Editing a minibinder against a Halochromatium acyl carrier protein

The target, an acyl carrier protein from Halochromatium (possibly a single domain of it): MSSDLQCQQAVHELFRMIERMLSLRIDPSERDASVTFEPEDIDRIGLMVARLERLTGRLAPSDERSEFRRRHAALAKYLAVLQT

The starting design, a 93-residue minibinder: SDDDDDGAFFFILLIFAKAVLKKLKKENPKAAEKFVKENPEAIKGFVKLIKSLFEDDDEDEDERFEKLYKFAKKHSKAFEELAKILEKLLEEQ

In silico complex, binder last:
């Protein structure tokens, strides 16, 4: 139970870490609020999304685990496009 | 499972979706056009957000970030549906 709670906290912290990293890539001075990723950023994001998948897989079955897996799946689809 | 945690996920979705659409317009314009035709309300909201950012050009960075965050929360389901549409398009190509 406390191990499962720690894993849930790690998932939340990982989402916040990804959010923080992405916020550095918004250029608000451009008319389209452009987002441009360097190849190194794509690699770092890929590692964080893979860690997200592993942490979510360690959780006991629950509605929250199902929600985290769904969120990971959505992000992974976008990332796959960005990696092509 | 706070509202703040949902906001982080939805902001990530917005940024990923914007980057993907930019890439798709250049590399697969057919897929980009299909998304626009199938999701007019998400596209209208996206255009309205961009116009708002340009009209308030002297806003500070925190205000622009907050607008993007609120938009991501408001349209989260549309961006999750975009992910499903893109998956189908990638599998067909």
């Amino acid at each position: 139970m406390s191990s499962d709670l720690q894993c849930q906290q790690a998932v939340h912290e990982l989402f916040r870490m990804i959010e923080r990293m992405l916020s550095l890539r918004i250029d608000p001075s451009e008319r389209d609020a452009s987002v441009t990723f360097e190849p190194e950023d794509i690699d770092r994001i890929g590692l964080m999304v893979a860690r997200l998948e592993r942490l979510t897989g360690r959780l006991a079955p629950s509605d929250e685990r199902s929600e985290f897996r769904r969120r990971h799946a959505a992000l992974a689809k976008y990332l796959a496009v960005l990696q092509t | 499972s706070d509202d703040d945690d949902d906001g982080a996920f939805f902001f990530i979705l917005l940024i990923f979706a914007k980057a993907v659409l930019k890439k798709l317009k250049k590399e697969n314009p057919k897929a980009a056009e299909k998304f626009v035709k199938e999701n007019p309300e998400a596209i209208k909201g996206f255009v309205k957000l961009i116009k708002s950012l340009f009209e308030d050009d002297d806003e500070d960075e925190d205000e622009r970030f907050e607008k993007l965050y609120k938009f991501a929360k408001k349209h989260s389901k549309a961006f999750e549906e975009l992910a499903k549409i893109l998956e189908k398009l990638l599998e067909e190509q």

The binder's first helix lay across a hydrophobic patch of the target that included Phe15, Leu22, Leu75 and Tyr78, while its fourth helix ran past target Lys77, Tyr78 and Val81. Every structure and binding effect described here was predicted by computer, not measured. Each variant was built on, and compared with, the best design so far, called the reference. Edited residues always belong to the binder.

According to the structural model, Y69L/E87Y decreased binding. Both positions lay in helix 4. Tyr69 had only grazed target Glu19, and leucine made no lasting contact. Tyr87 still rested against target Lys77 but could not form glutamate's salt bridge, a plausible source of the loss.

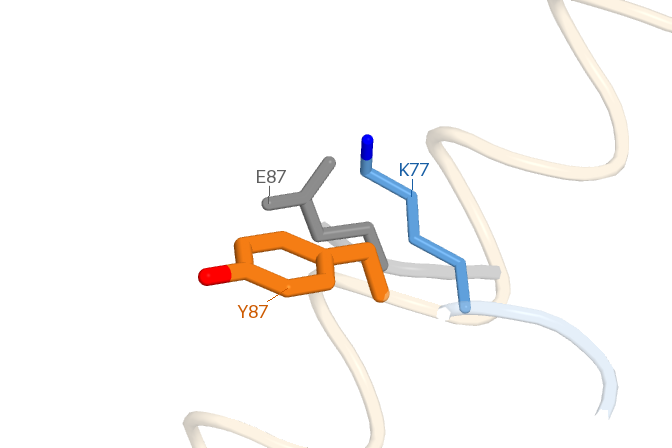
E87Y beside target Lys77, with the old side chain in gray, the new one in orange and target residues in blue. The close-ups each come from a single predicted structure, whose polar contacts are dashed; the text follows the consensus of the predictions, so the two can differ.

The predicted effect of I15M/L82Y on affinity was strongly detrimental. Ile15, in helix 1, had packed against target Leu22, Ile26 and Val35, and Leu82, in helix 4, against target Tyr78. The variant could not be placed reliably on the target, so poor fit of the flexible methionine or bulky tyrosine is only a guess.

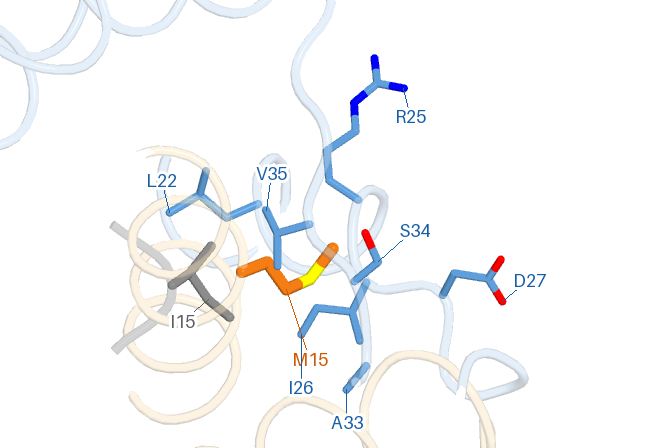
I15M, with the variant laid onto the earlier pose, near target Leu22, Ile26 and Val35.

Set against the reference, A17Q/V47N showed far superior predicted binding. Gln17 kept alanine's contact with target Tyr78 and added a hydrogen bond to it. In helix 3, where valine had made no lasting contact, Asn47 hydrogen-bonded to target Asp32 and the backbone of Arg31. Both amides found polar partners, so either or both may have helped. This variant became the reference.

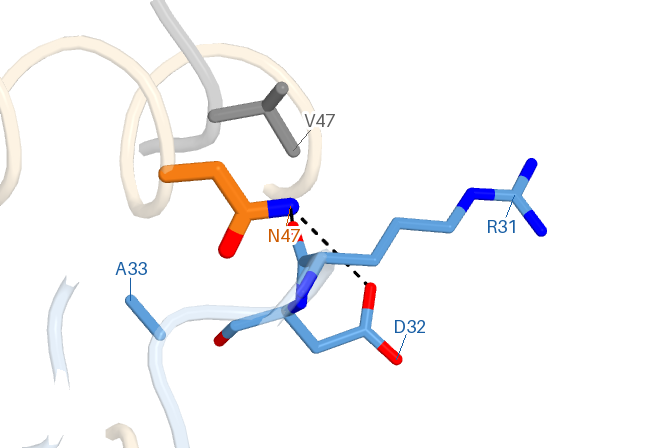
V47N near target Arg31, Asp32 and Ala33, with the old binder laid onto the new pose.

D5E/F10N left the binder's modelled hold much looser. Asp5, in the opening loop, had formed a salt bridge with target Arg71, which Phe10 only brushed. No dependable complex emerged, and those contacts do not explain so large a drop.

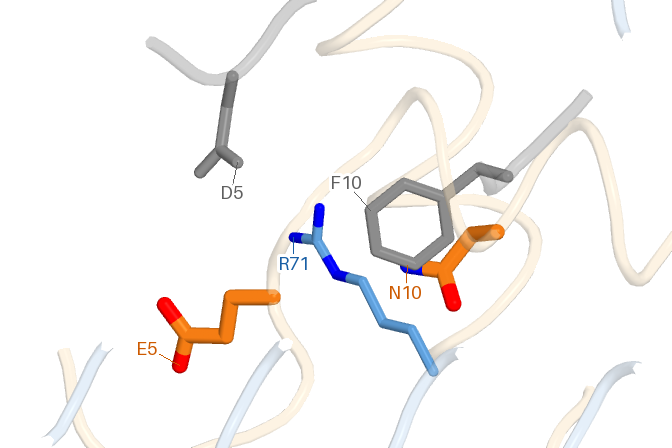
D5E/F10N near target Arg71, with the variant laid onto the earlier pose.

In the model, V20L/L86Q sharply decreased binding. Leu20 touched the same target residues as valine had: Tyr78, Val81 and Leu82. Gln86 kept target Val81 but lost leucine's contact with Tyr78. A polar side chain may have suited that hydrophobic surface poorly, though crowding at position 20 was also possible.

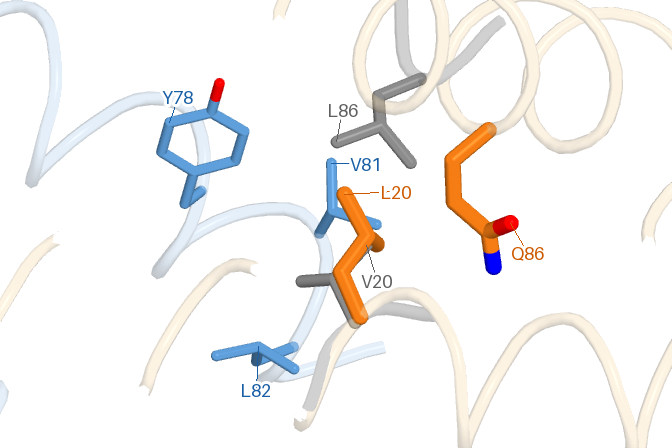
V20L/L86Q with target Tyr78, Val81 and Leu82.

For A8M/E87Q, the expected effect on affinity was severely detrimental. Met8, early in helix 1, retained alanine's contacts with target Phe15, Arg16 and Glu19, perhaps with too little room. Neutral Gln87 gave up the salt bridge to target Lys77 and hardly reached it.

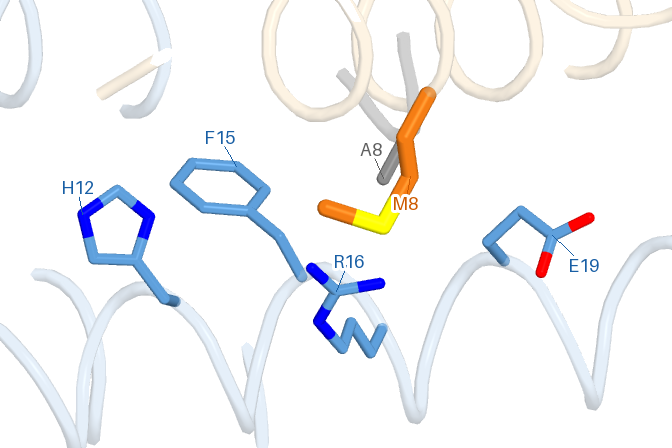
A8M with target His12, Phe15, Arg16 and Glu19.

The I12S/I15F variant was predicted to be far inferior to the reference. Ile12 had nestled among target Phe15, Ile18, Glu19, Leu22 and Leu75, with Ile15 covering the adjoining patch. No convincing binding arrangement was found. Small, polar serine would probably leave that hydrophobic center underfilled, and phenylalanine might not fit in place of Ile15.

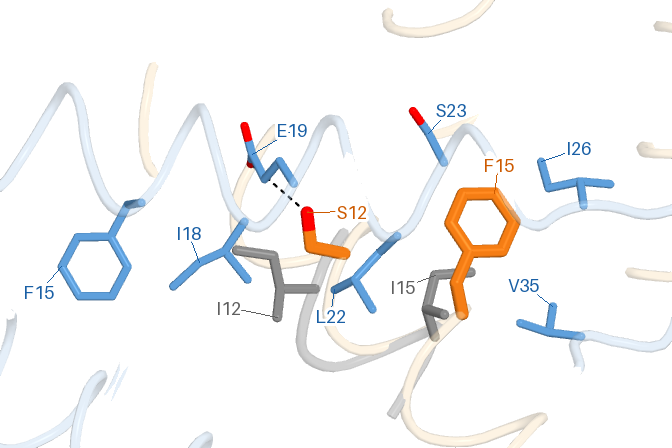
I12S/I15F with target Phe15, Ile18, Leu22, Ile26 and Val35.

F11L/R64Q loosened the predicted hold on the target. The Phe11 ring had spanned target Glu19, Ser23 and Ile26, whereas the smaller leucine reached only Glu19. In helix 4, glutamine removed Arg64's salt bridge to that same glutamate. Either loss could account for the result.

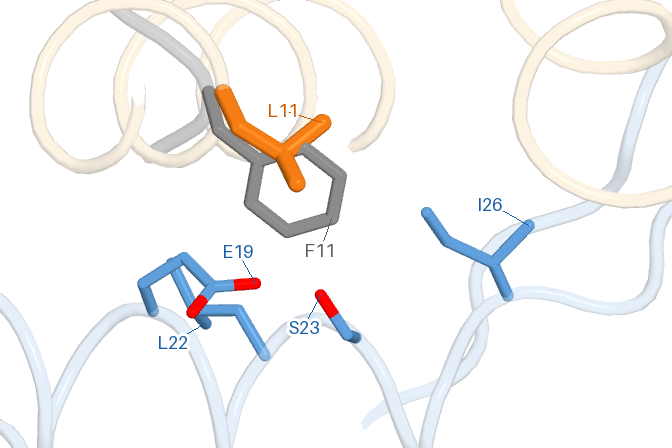
F11L with target Glu19, Leu22, Ser23 and Ile26.

According to the model, F9W/R64K reduced binding. Trp9 kept phenylalanine's contacts with target Phe15, Arg71 and Leu75 and added Ala74, but binder Ile12 lost touch with target Leu75. Lys64, although still positive, did not maintain the bridge to target Glu19. Conserving a charge had not conserved its interaction.

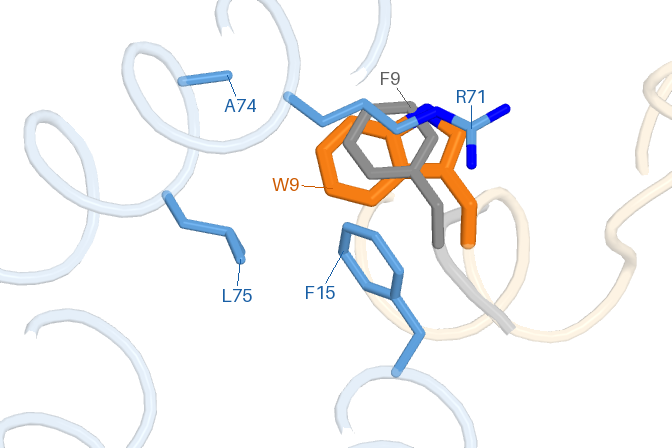
F9W with target Phe15, Arg71, Ala74 and Leu75.

The computed effect of F9Y/L86V on affinity was beneficial. Tyr9 preserved the ring's contacts with target Phe15, Arg71 and Leu75. Val86 stayed on target Tyr78 and Val81 and also met Lys77, as binder Leu90 now did. Helix 4 may have settled more snugly, though neither edit was tested alone. Both were carried into the new reference.

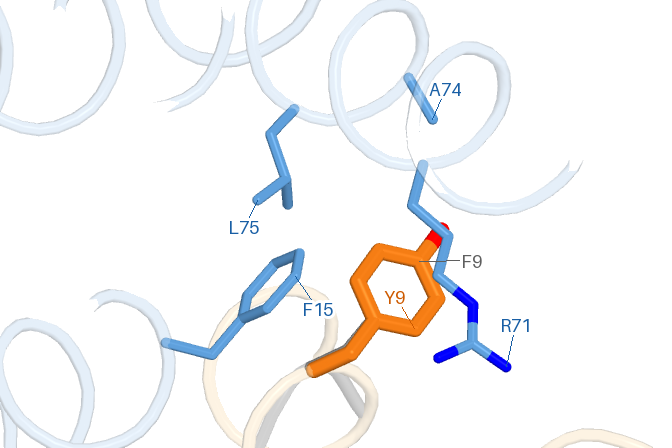
F9Y with target Phe15, Arg71, Ala74 and Leu75.

Compared with that reference, D5S/A83D/L89Y had superior predicted binding. Asp5 had by now only skimmed target His12, whereas Ser5 hydrogen-bonded to it and touched Phe15. Asp83 turned alanine's marginal contact into a hydrogen bond with target Tyr78 and a salt bridge with Lys77. Unlike the unengaged leucine, Tyr89 lay against target Val81 and Thr84, hydrogen-bonding to the latter. The gain could have come from any of the three, and all joined the reference.

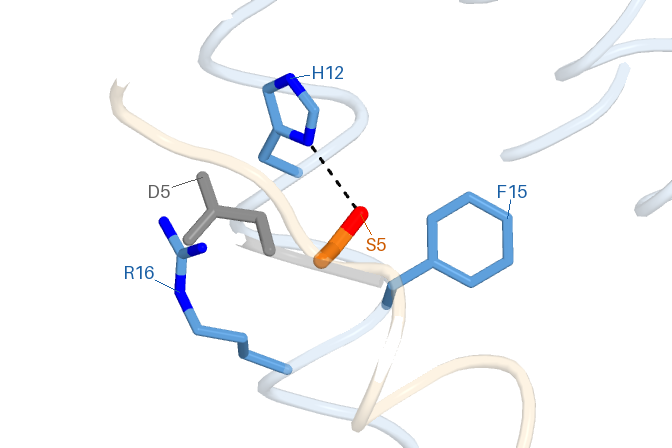
D5S with target His12, Phe15 and Arg16.

S5I/V20M left the modelled hold looser. Ile5 still touched target His12 and Phe15 but lacked serine's hydroxyl for a hydrogen bond, and the backbone bonds from binder Asp3 and Asp4 vanished too. Met20 lost target Leu82, suggesting that a longer side chain fitted less well than compact valine.

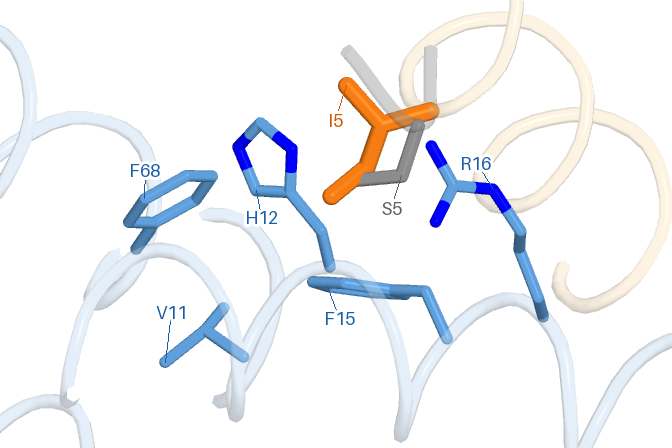
S5I with target His12, Phe15 and Arg16.

The model indicated that I50R/E87Q decreased binding. Arg50, in helix 3, kept isoleucine's contact with target Ala33 and added hydrogen bonds to the backbone of Asp27 and Glu30. Gln87 hydrogen-bonded to target Lys77 in place of the salt bridge. The new bonds may not have repaid the lost charge pairing.

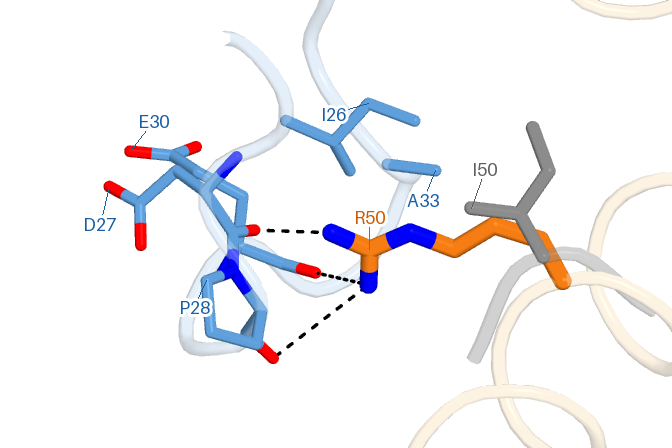
I50R with target Asp27, Glu30 and Ala33.

The expected effect of Q17V/K23E on affinity was detrimental. Val17, like glutamine, packed against target Tyr78. Glu23 stayed on target Val81 but lost lysine's hydrogen bond to the backbone of Thr84. That residue ends the target chain, so a negative charge may have been unwelcome near its terminal carboxylate.

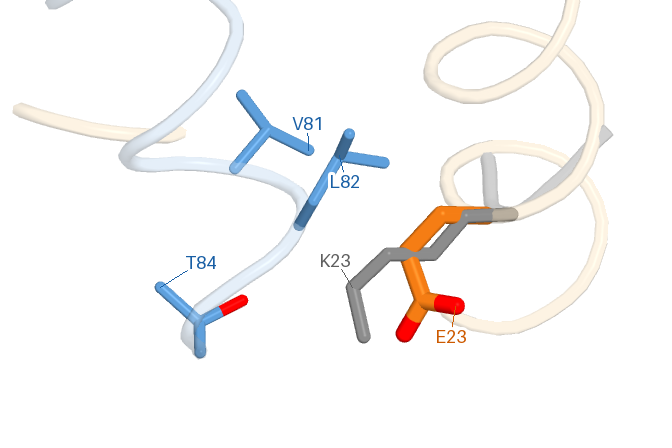
K23E with target Val81, Leu82 and Thr84.

The K18S/F54M variant was indistinguishable from the reference in predicted binding. Ser18 traded lysine's contacts with target Asp32, Ala33 and Val35 for one with Ser34. Met54 kept target Ile26 but lost Ser23 and Pro28. Fresh helix 3 contacts with target Ala33 may have compensated. The reference stayed unchanged.

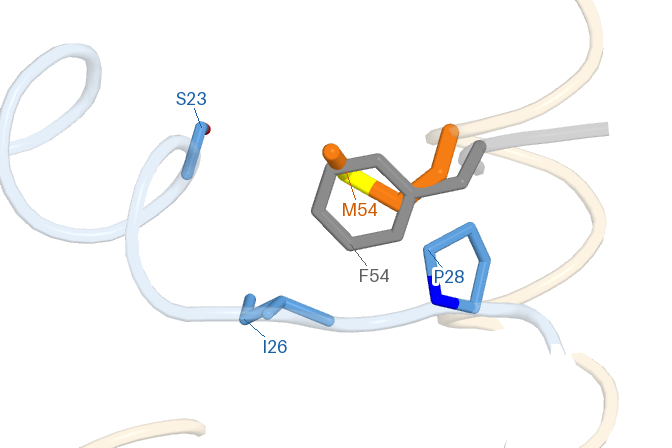
F54M with target Ser23, Ile26 and Pro28.

A8E/Q17F made the predicted hold far looser. Glu8 abandoned alanine's place against target Phe15, Arg16 and Glu19 for a salt bridge with Arg71, and the opening loop lost its backbone bonds. Phe17 did not keep glutamine's contact with target Tyr78. Both larger side chains may have disturbed the seating of helix 1.

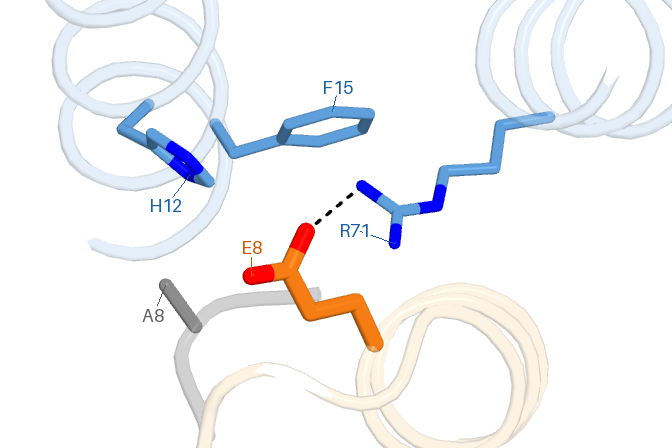
A8E near target His12, Phe15 and Arg71, with the old binder laid onto the new pose.

According to the model, Q17A/D83A, which restored two starting residues, decreased binding. Ala17 still touched target Tyr78, but Ala83 scarcely did, and aspartate's hydrogen bond to it and salt bridge to target Lys77 were gone. The contacts pointed toward position 83, without excluding a part for position 17.

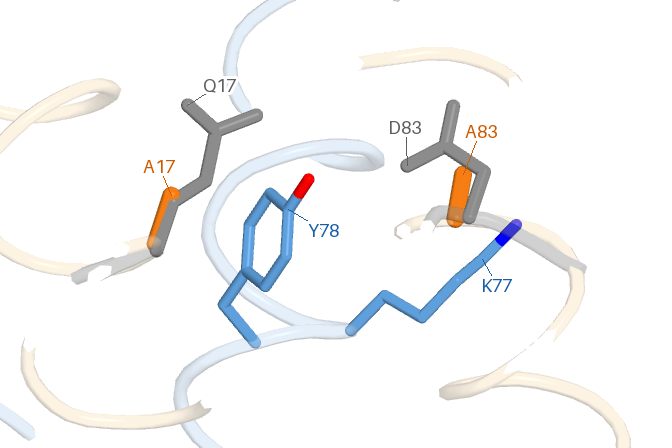
Q17A/D83A with target Lys77 and Tyr78.

For K22R/F79V, essentially no effect on affinity was expected. Arg22 reproduced lysine's hydrogen bonds to target Ser34 and Thr36, as another long donor might. Position 79 remained at the fringe of target Tyr78 with either side chain. The edits were not kept.

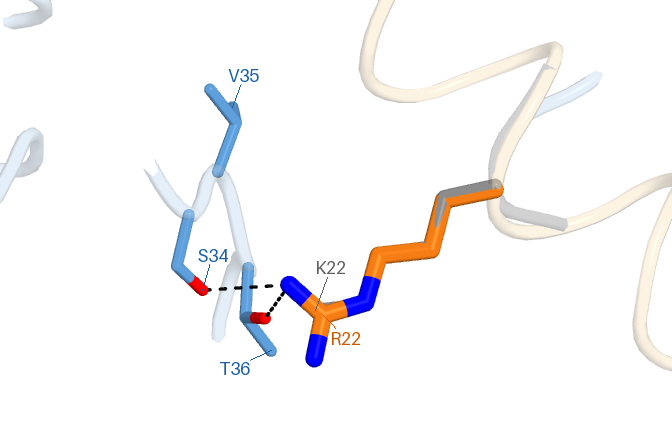
K22R with target Ser34, Val35 and Thr36.

Set against the reference, A19V/K51R showed about equal predicted binding. Val19 added target Val35 to alanine's contacts with Phe37 and Leu82. Arg51 kept only lysine's hydrogen bond to the backbone of target Arg31, losing the Glu30 bond and the packing. Gains and losses may have cancelled, and the reference stood.

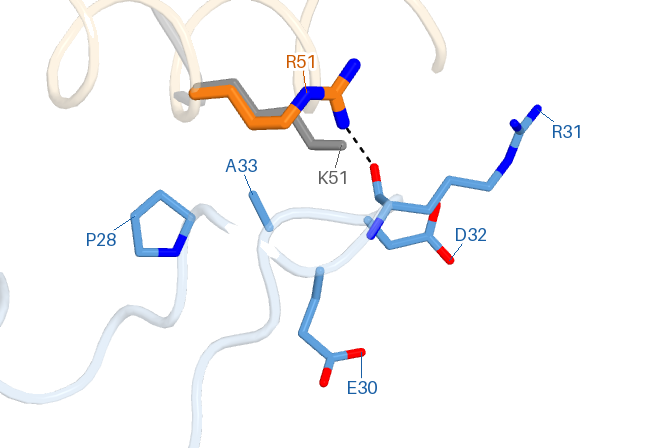
K51R with target Glu30, Arg31 and Ala33.

The best design overall carried D5S/F9Y/A17Q/V47N/A83D/L86V/L89Y. It had a confidently modelled interface and was predicted to bind far better than the starting design.

Its sequence: SDDDSDGAYFFILLIFQKAVLKKLKKENPKAAEKFVKENPEAIKGFNKLIKSLFEDDDEDEDERFEKLYKFAKKHSKAFEELDKIVEKYLEEQ

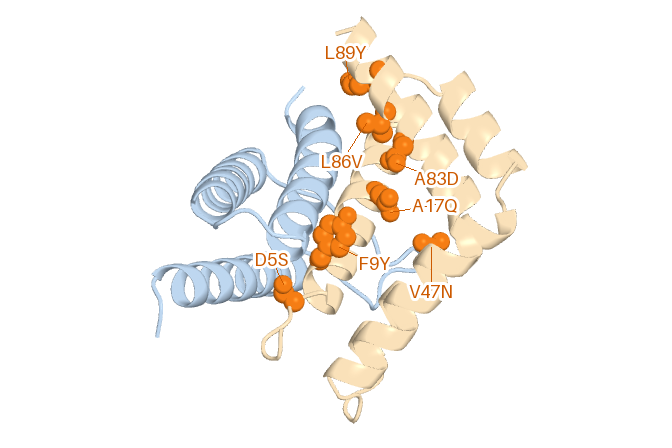
The final complex, with the target in pale blue, the binder in pale orange and side chains that differ from the start as orange spheres.

For this target, the predictions favor a closely fitted hydrophobic face on binder helix 1: small Ala8, aromatic Tyr9 and Phe11, branched Ile12, Ile15 and Val20, and the untested Phe16 against target Leu22, Leu75 and Tyr78. On helix 4, they favor acidic residues at 83 and 87 facing target Lys77, compact Val86 on Tyr78 and Val81, and Tyr89 reaching Thr84. Around the rim, they favor polar binder residues such as Ser5 by target His12, Gln17 by Tyr78, Asn47 by Asp32 and Lys23 by Thr84, along with Arg64 paired to target Glu19. Binder positions 18, 19, 22, 51, 54 and 79 appeared tolerant of the edits tried.

The predictions argue against enlarging binder positions 8, 15 or 20, making 12 or 86 polar, putting a bulky ring at 17, or giving up the salt bridges from 64, 83 and 87. Because edits always came in groups, each of these preferences remains an inference.